Substitutions in a minibinder against an F5/8 type C domain-containing protein

Target, a protein from a Chloroflexota bacterium (possibly a single domain of it): MSAMRKRRLDQPKTAGEASALDLTRLATVAYSSEDPAHPVEHLVDGSAGPGGSRWAAAQPDTVEHIVVEFDRPQSVTRLAYEVEETERERTQEVHVEVSNDGGKTYRRVLVQEYTFSPGGATFQREDVRLEARDISHLRLTIVPNKHGSGVATLTSLRLYS

Starting minibinder: MRRYYVRRREVERDGRRRPYEYYEFRSERELEEYLEEVRRRHPHRYRIRYLYGDYYPDIFRDPDYYPFPYEPGDIYVNIDIL

The site centers on the target's strand R107 to T115, flanked by E126 to E131 and by E89, T91, K146 and H147. The binder pairs its third strand with this target strand through backbone hydrogen bonds, while its first helix and neighboring loops reach the flanks. Residues numbered up to 82 are the binder's, and all higher numbers are the target's. Every structure and outcome here is a computational prediction, and none comes from an assay. Each round is compared with the parent sequence, the best design up to that point.

(1) Y46F+R47F+Y50L is predicted to diminish binding sharply. All three positions lie in the pairing strand, and the new side chains cannot supply Y46's hydrogen bond to H147, R47's salt bridge with E126 or Y50's hydrogen bond to E113. The variant has no reliable docked structure, and the losses cannot be ranked.

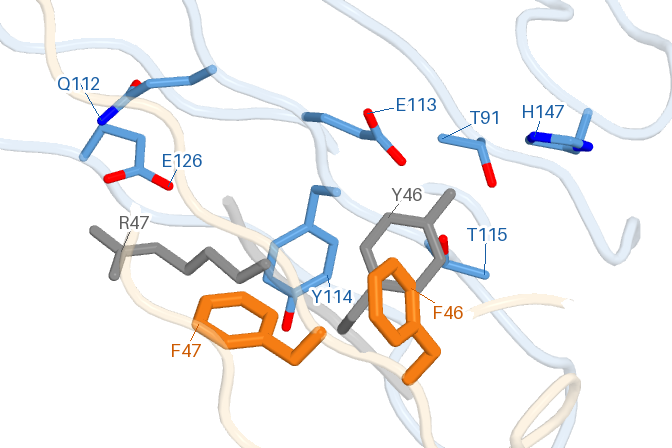
Y46F and R47F near target E113, Y114, E126 and H147, with old side chains gray, new ones orange and target residues blue. In every panel, a dashed line is a polar contact in that particular model; the text follows the consensus of the predictions, so the two can differ.

(2) Y50I is predicted to boost binding. This strand position keeps its backbone pairing with V111 but gives up side-chain contact with V111 and E113. Binder Y46 now hydrogen bonds to E113 and gains a bond with T115, and R39 settles against K146, although Y52 and Y55 lose some contacts. Isoleucine favors strand geometry and may leave E113 free for Y46. Y50I enters the parent sequence.

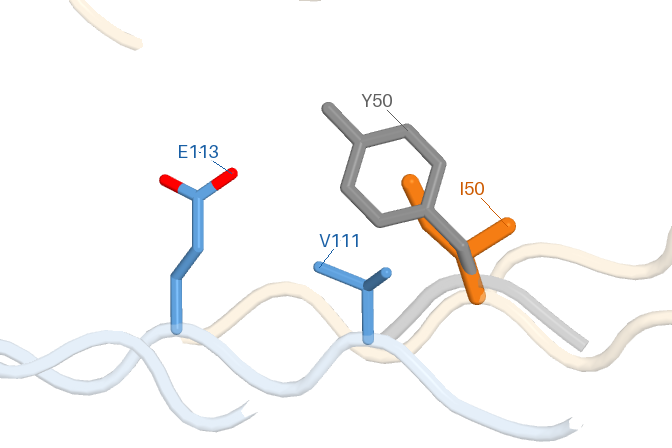
Y50I beside target V111 and E113.

(3) R47Y is expected to hurt badly. Tyrosine still lies against the target's Y114, but the salt bridge with E126 disappears, as do hydrogen bonds from H44 to S117 and from I48 to Q112. Since this substitution stands alone, it suggests that covering Y114 is insufficient without a positive charge reaching E126.

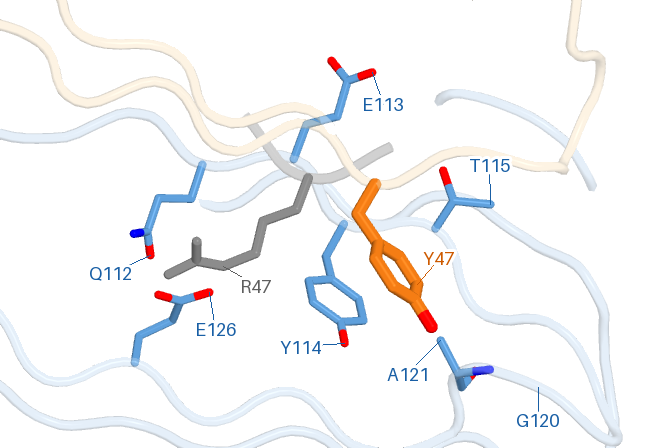
R47Y with target Y114, E126 and their neighbors.

(4) With R47Y+Y55F+Y56F, predicted affinity decreases steeply, and no dependable binding arrangement emerges. In the parent sequence, loop residue Y55 rests against R129 and Y56 only grazes E131. R47Y is damaging enough by itself, so little can be learned about the two phenylalanines.

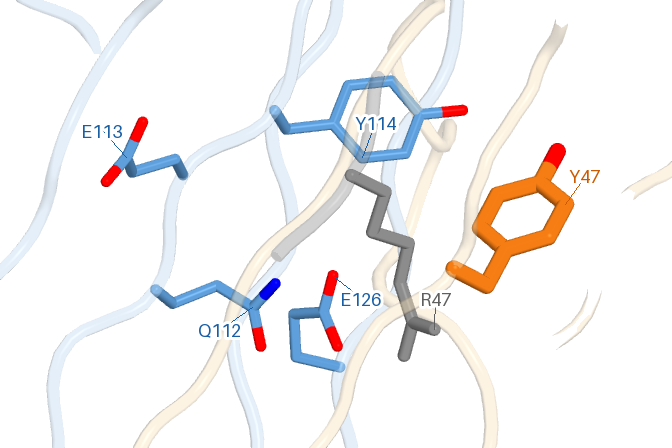
R47Y near target Y114 and E126, with the variant laid onto the earlier design's pose.

(5) I48L+R49H+Y55L is predicted to bind much worse. In the parent strand, I48 pairs with E113, while R49 lies across L110 and Q112 and forms a salt bridge with E126. Histidine is shorter and mostly uncharged, and leucine favors strands less than isoleucine. Either could matter, as could losing the ring at 55, but the complex is too uncertain to tell.

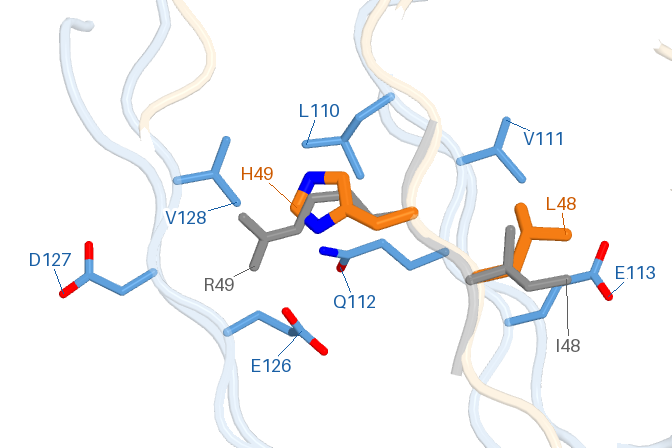
R49H and I48L near target L110, Q112, E113 and E126.

(6) Y52K is predicted to be very harmful. Near the end of the binder's strand, Y52 covers R108 through V111 and pairs with the backbone of V109. With lysine the binder shifts: position 52 pairs with V111 instead and approaches the like-charged K146, while Y46 loses its contact with T91 and its bond to E113. The broad ring probably helps hold the strands in register.

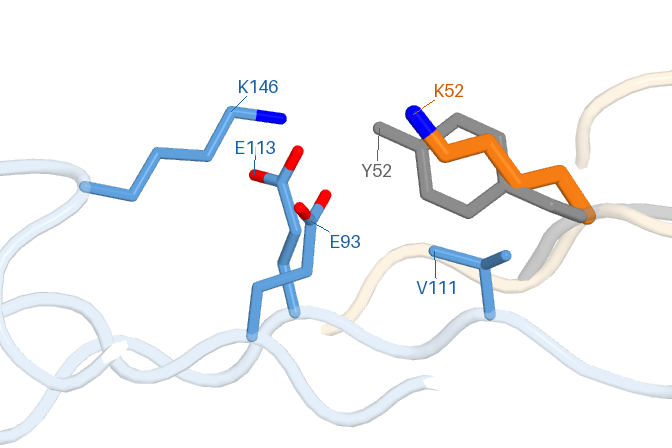
Y52K near target V111, E113 and K146, with the old binder laid onto the new pose.

(7) I50P+Y52F+Y55W is expected to hurt severely and yields no credible complex. Proline lacks the amide hydrogen used in strand pairing, which makes it a plausible culprit opposite V111. The altered rings at 52 and 55, which in the parent sequence meet R108 to V111 and R129 respectively, cannot be judged separately.

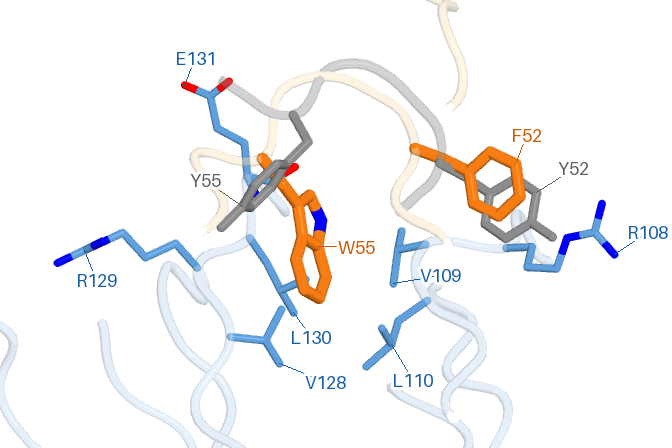
Y52F and Y55W near target R108 to L110 and R129, with the variant laid onto the earlier design's pose.

(8) Predicted affinity decreases with H44K+Y46I+R49K. Loop residue K44 forms a salt bridge with E89, and K49 keeps the one with E126 while losing the hydrogen bond to Q112. I46 remains paired with T115 but no longer reaches T91 or H147, nor bonds to E113. The added charge pair apparently fails to offset these losses.

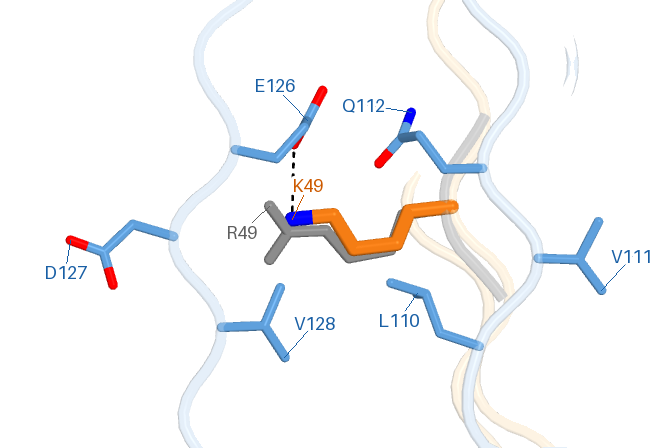
R49K with target L110, Q112, E126 and V128.

(9) R45H+Y46N+R49N is predicted to diminish binding. Loop position 45 is marginal to the interface before and after. N46 hydrogen bonds to T115 but leaves T91, E113 and H147, and N49 retains only a contact with Q112. Both asparagines seem too short to span the surfaces their predecessors cover.

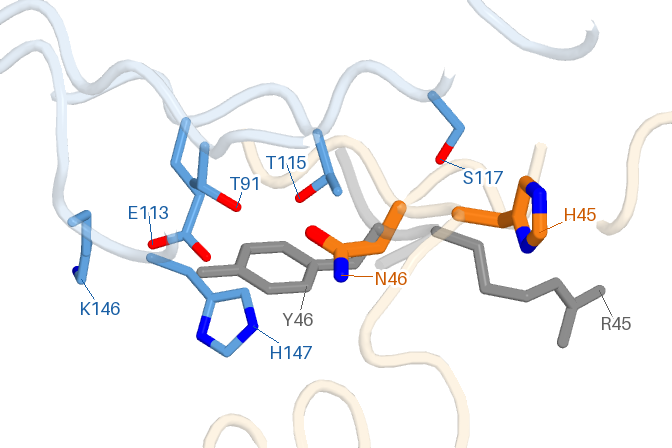
Y46N and R45H near target T91, E113, T115 and H147.

(10) Y56F is predicted to be harmless, leaving binding about the same. The loop tyrosine brushes E131, and the phenylalanine brushes R129, so the hydroxyl appears to contribute little in this setting. The parent sequence is kept.

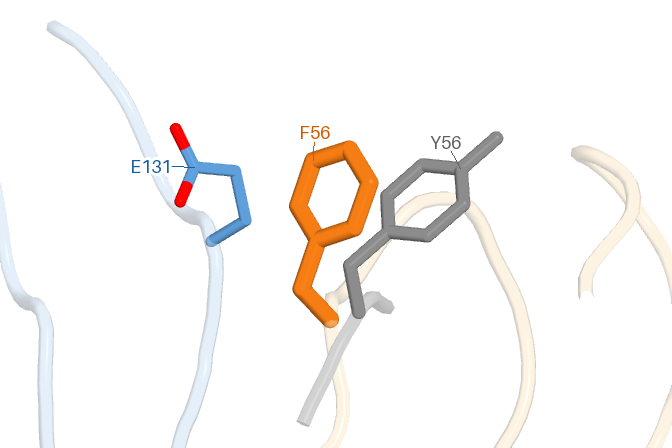
Y56F beside target E131.

(11) I48L+I50T+Y52E is predicted to bind far worse, with no trustworthy placement on the target. All three positions pair with the target's strand in the parent sequence. Glutamate might complement R108, but it replaces a ring lying over V109, L110 and V111. That echoes Y52K, although the other two substitutions may share responsibility.

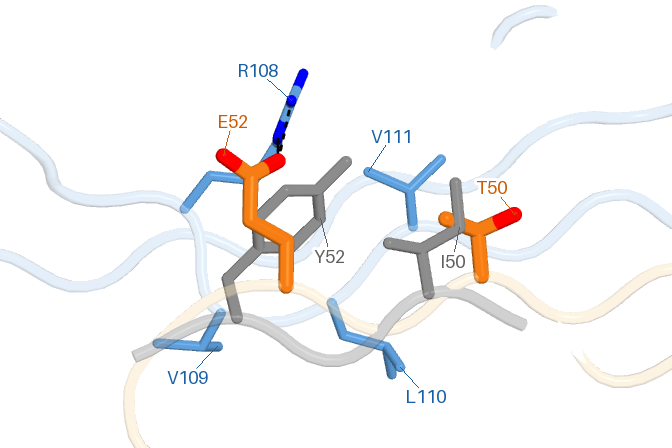
Y52E and I50T along target R108 to V111.

(12) For P43D+Y46P+I48M, predicted affinity decreases drastically, and the docking is unresolved. Loop residue P43 has only glancing contacts, whereas Y46 and I48 pair with T115 and E113. Proline at 46 would remove both a backbone hydrogen-bond donor and a well-connected ring, making it the likeliest cause.

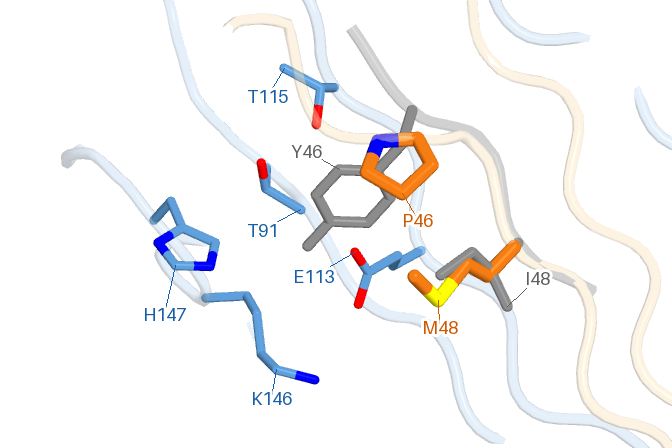
Y46P and I48M near target T91, E113, T115 and H147.

(13) R39Y+R47A+L82A is predicted to be highly harmful. On the helix, Y39 touches H147 in place of arginine's salt bridge with E113. A47 still meets Y114 but loses E126, and the terminal A82 leaves Y114. The binder shifts, drawing Y46 away from T91 and E113. Removing two charge pairs at once plausibly outweighs the new contacts from binder E36 to H147 and L51 to L110.

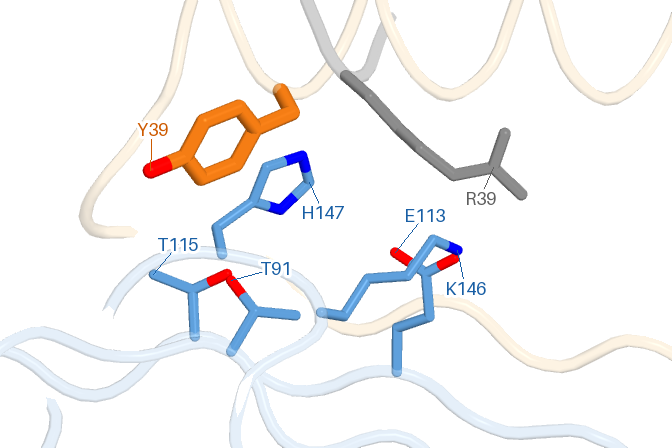
R39Y near target E113, K146 and H147.

(14) R47T+D62E+L82G is expected to hurt greatly. T47 keeps contact with Y114 without the salt bridge to E126, G82 no longer touches Y114, and position 62 stays off the interface. The hydrogen bonds from H44 to S117 and I48 to Q112 vanish, just as with R47Y, again pointing to the lost arginine.

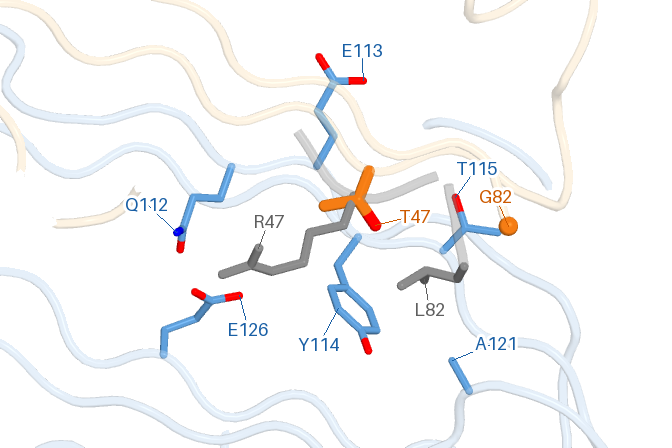
R47T and L82G near target Y114, A121 and E126.

(15) R45K+Y46D+Y55F is predicted to diminish binding substantially. D46 stays bonded to T115 but abandons T91 and H147 and puts a negative charge next to E113. K45 makes no lasting contact, and F55 moves from R129 to E131. Repulsion combined with the missing ring at 46 is the most natural explanation.

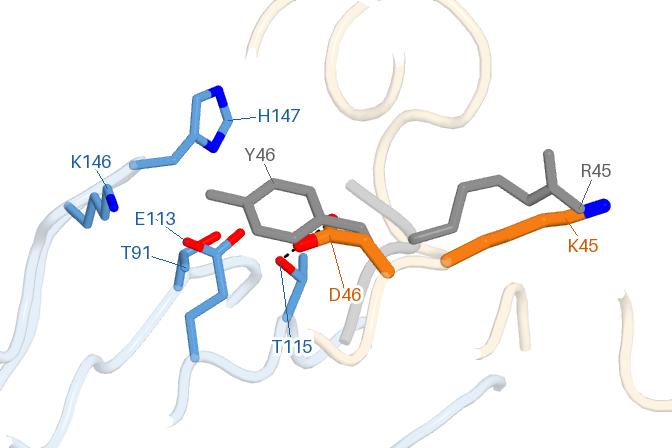
Y46D and R45K near target E113, T115 and H147.

(16) Y22A+P43R+R61Y leaves predicted affinity essentially unchanged. Binder positions 22, in the second strand, and 61, in a loop, make no steady contact with the target. R43 skims T91, T115 and H147 as the proline does. These peripheral positions appear tolerant, and the substitutions are not retained.

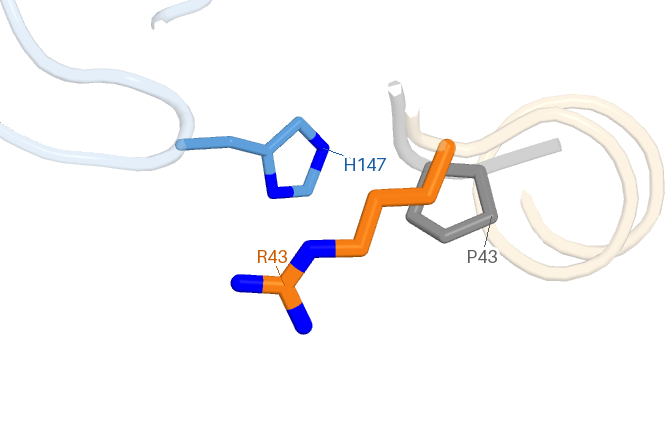
P43R beside target H147.

(17) D14N+R49Q+Y55F is expected to help. Q49 keeps arginine's contacts with L110 and Q112 and replaces the E126 salt bridge with a hydrogen bond, so a charge seems unnecessary here. F55 lightly touches R129 to E131, and N14 lies away from the target. Y46 and I48 each lose a contact, and the interface offers no clear explanation for the gain. All three substitutions join the parent sequence.

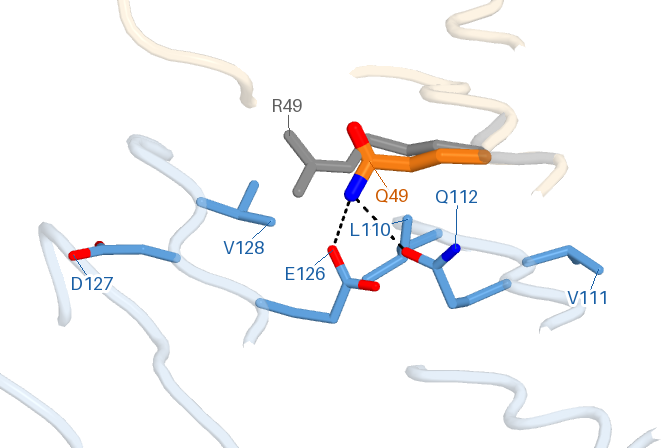
R49Q with target L110, Q112 and E126.

(18) With Y56F+D58W+Y70I, predicted affinity increases. Y56, which in this parent sequence bonds to the backbone of R129 and touches E131, gives way to a phenylalanine nestled among V109, V128, R129 and L130. W58 trades aspartate's salt bridge with R129 for packing against that residue and a hydrogen bond to its backbone. I70 stays outside the interface. Binder F55 reaches V98 and L51 meets L110, while Q49 lets go of L110 and E126. Better burial of nonpolar surface may explain the gain. Y56F alone is neutral in round 10, so any benefit from it probably depends on its neighbors. All three are retained.

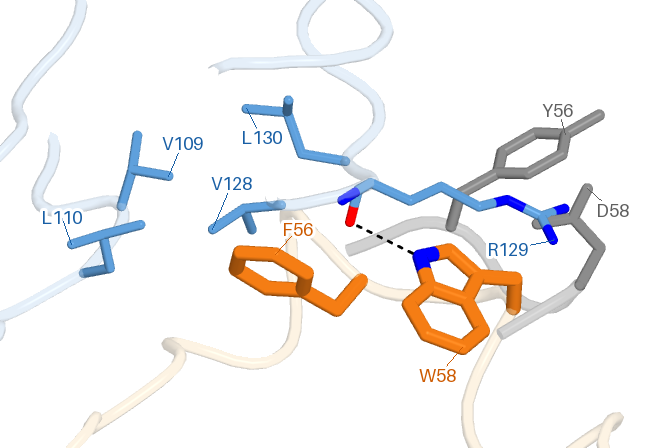
Y56F and D58W near target V109 and V128 to L130, with the old binder laid onto the new pose.

The best design carries D14N+R49Q+Y50I+Y55F+Y56F+D58W+Y70I and is predicted to bind far better than the starting minibinder, with a confidently modelled interface.

Final minibinder: MRRYYVRRREVERNGRRRPYEYYEFRSERELEEYLEEVRRRHPHRYRIQILYGDFFPWIFRDPDYYPFPIEPGDIYVNIDIL

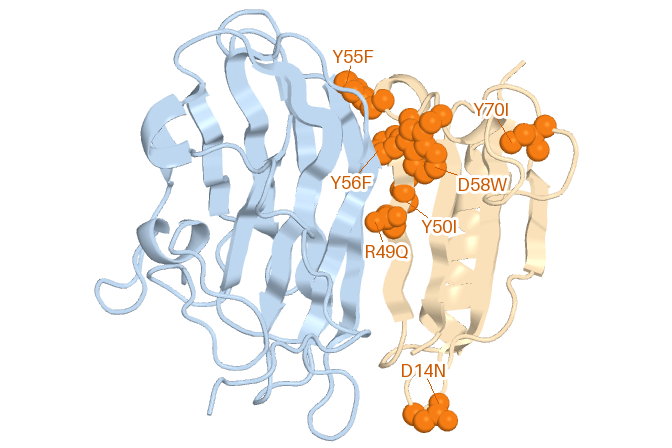
The final complex, with the target pale blue, the binder pale orange and side chains that differ from the start as orange spheres.

The predictions favor a binder strand that pairs continuously with the target from V109 to T115, through positions 46, 48, 50 and 52. The best-supported side chains, each tested singly, are arginine at 47 to meet Y114 and E126, isoleucine rather than tyrosine at 50, and tyrosine at 52 over R108 to L110. Tyrosine at 46 also appears valuable for bridging T91, E113 and H147, though it is only ever replaced alongside other residues. The same caution applies to R39 opposite E113, H44 opposite E89, isoleucine at 48 and L82 against Y114. Position 49 accepts a neutral glutamine that hydrogen bonds to Q112.

In the following loop, the predictions favor aromatic rings as a group: phenylalanines at 55 and 56 over the nonpolar patch of V98, V109, V128 and L130, and tryptophan at 58 against R129. They disfavor losing the charge at 47, placing a charge at 52, shrinking or acidifying 46, and introducing proline into the pairing strand.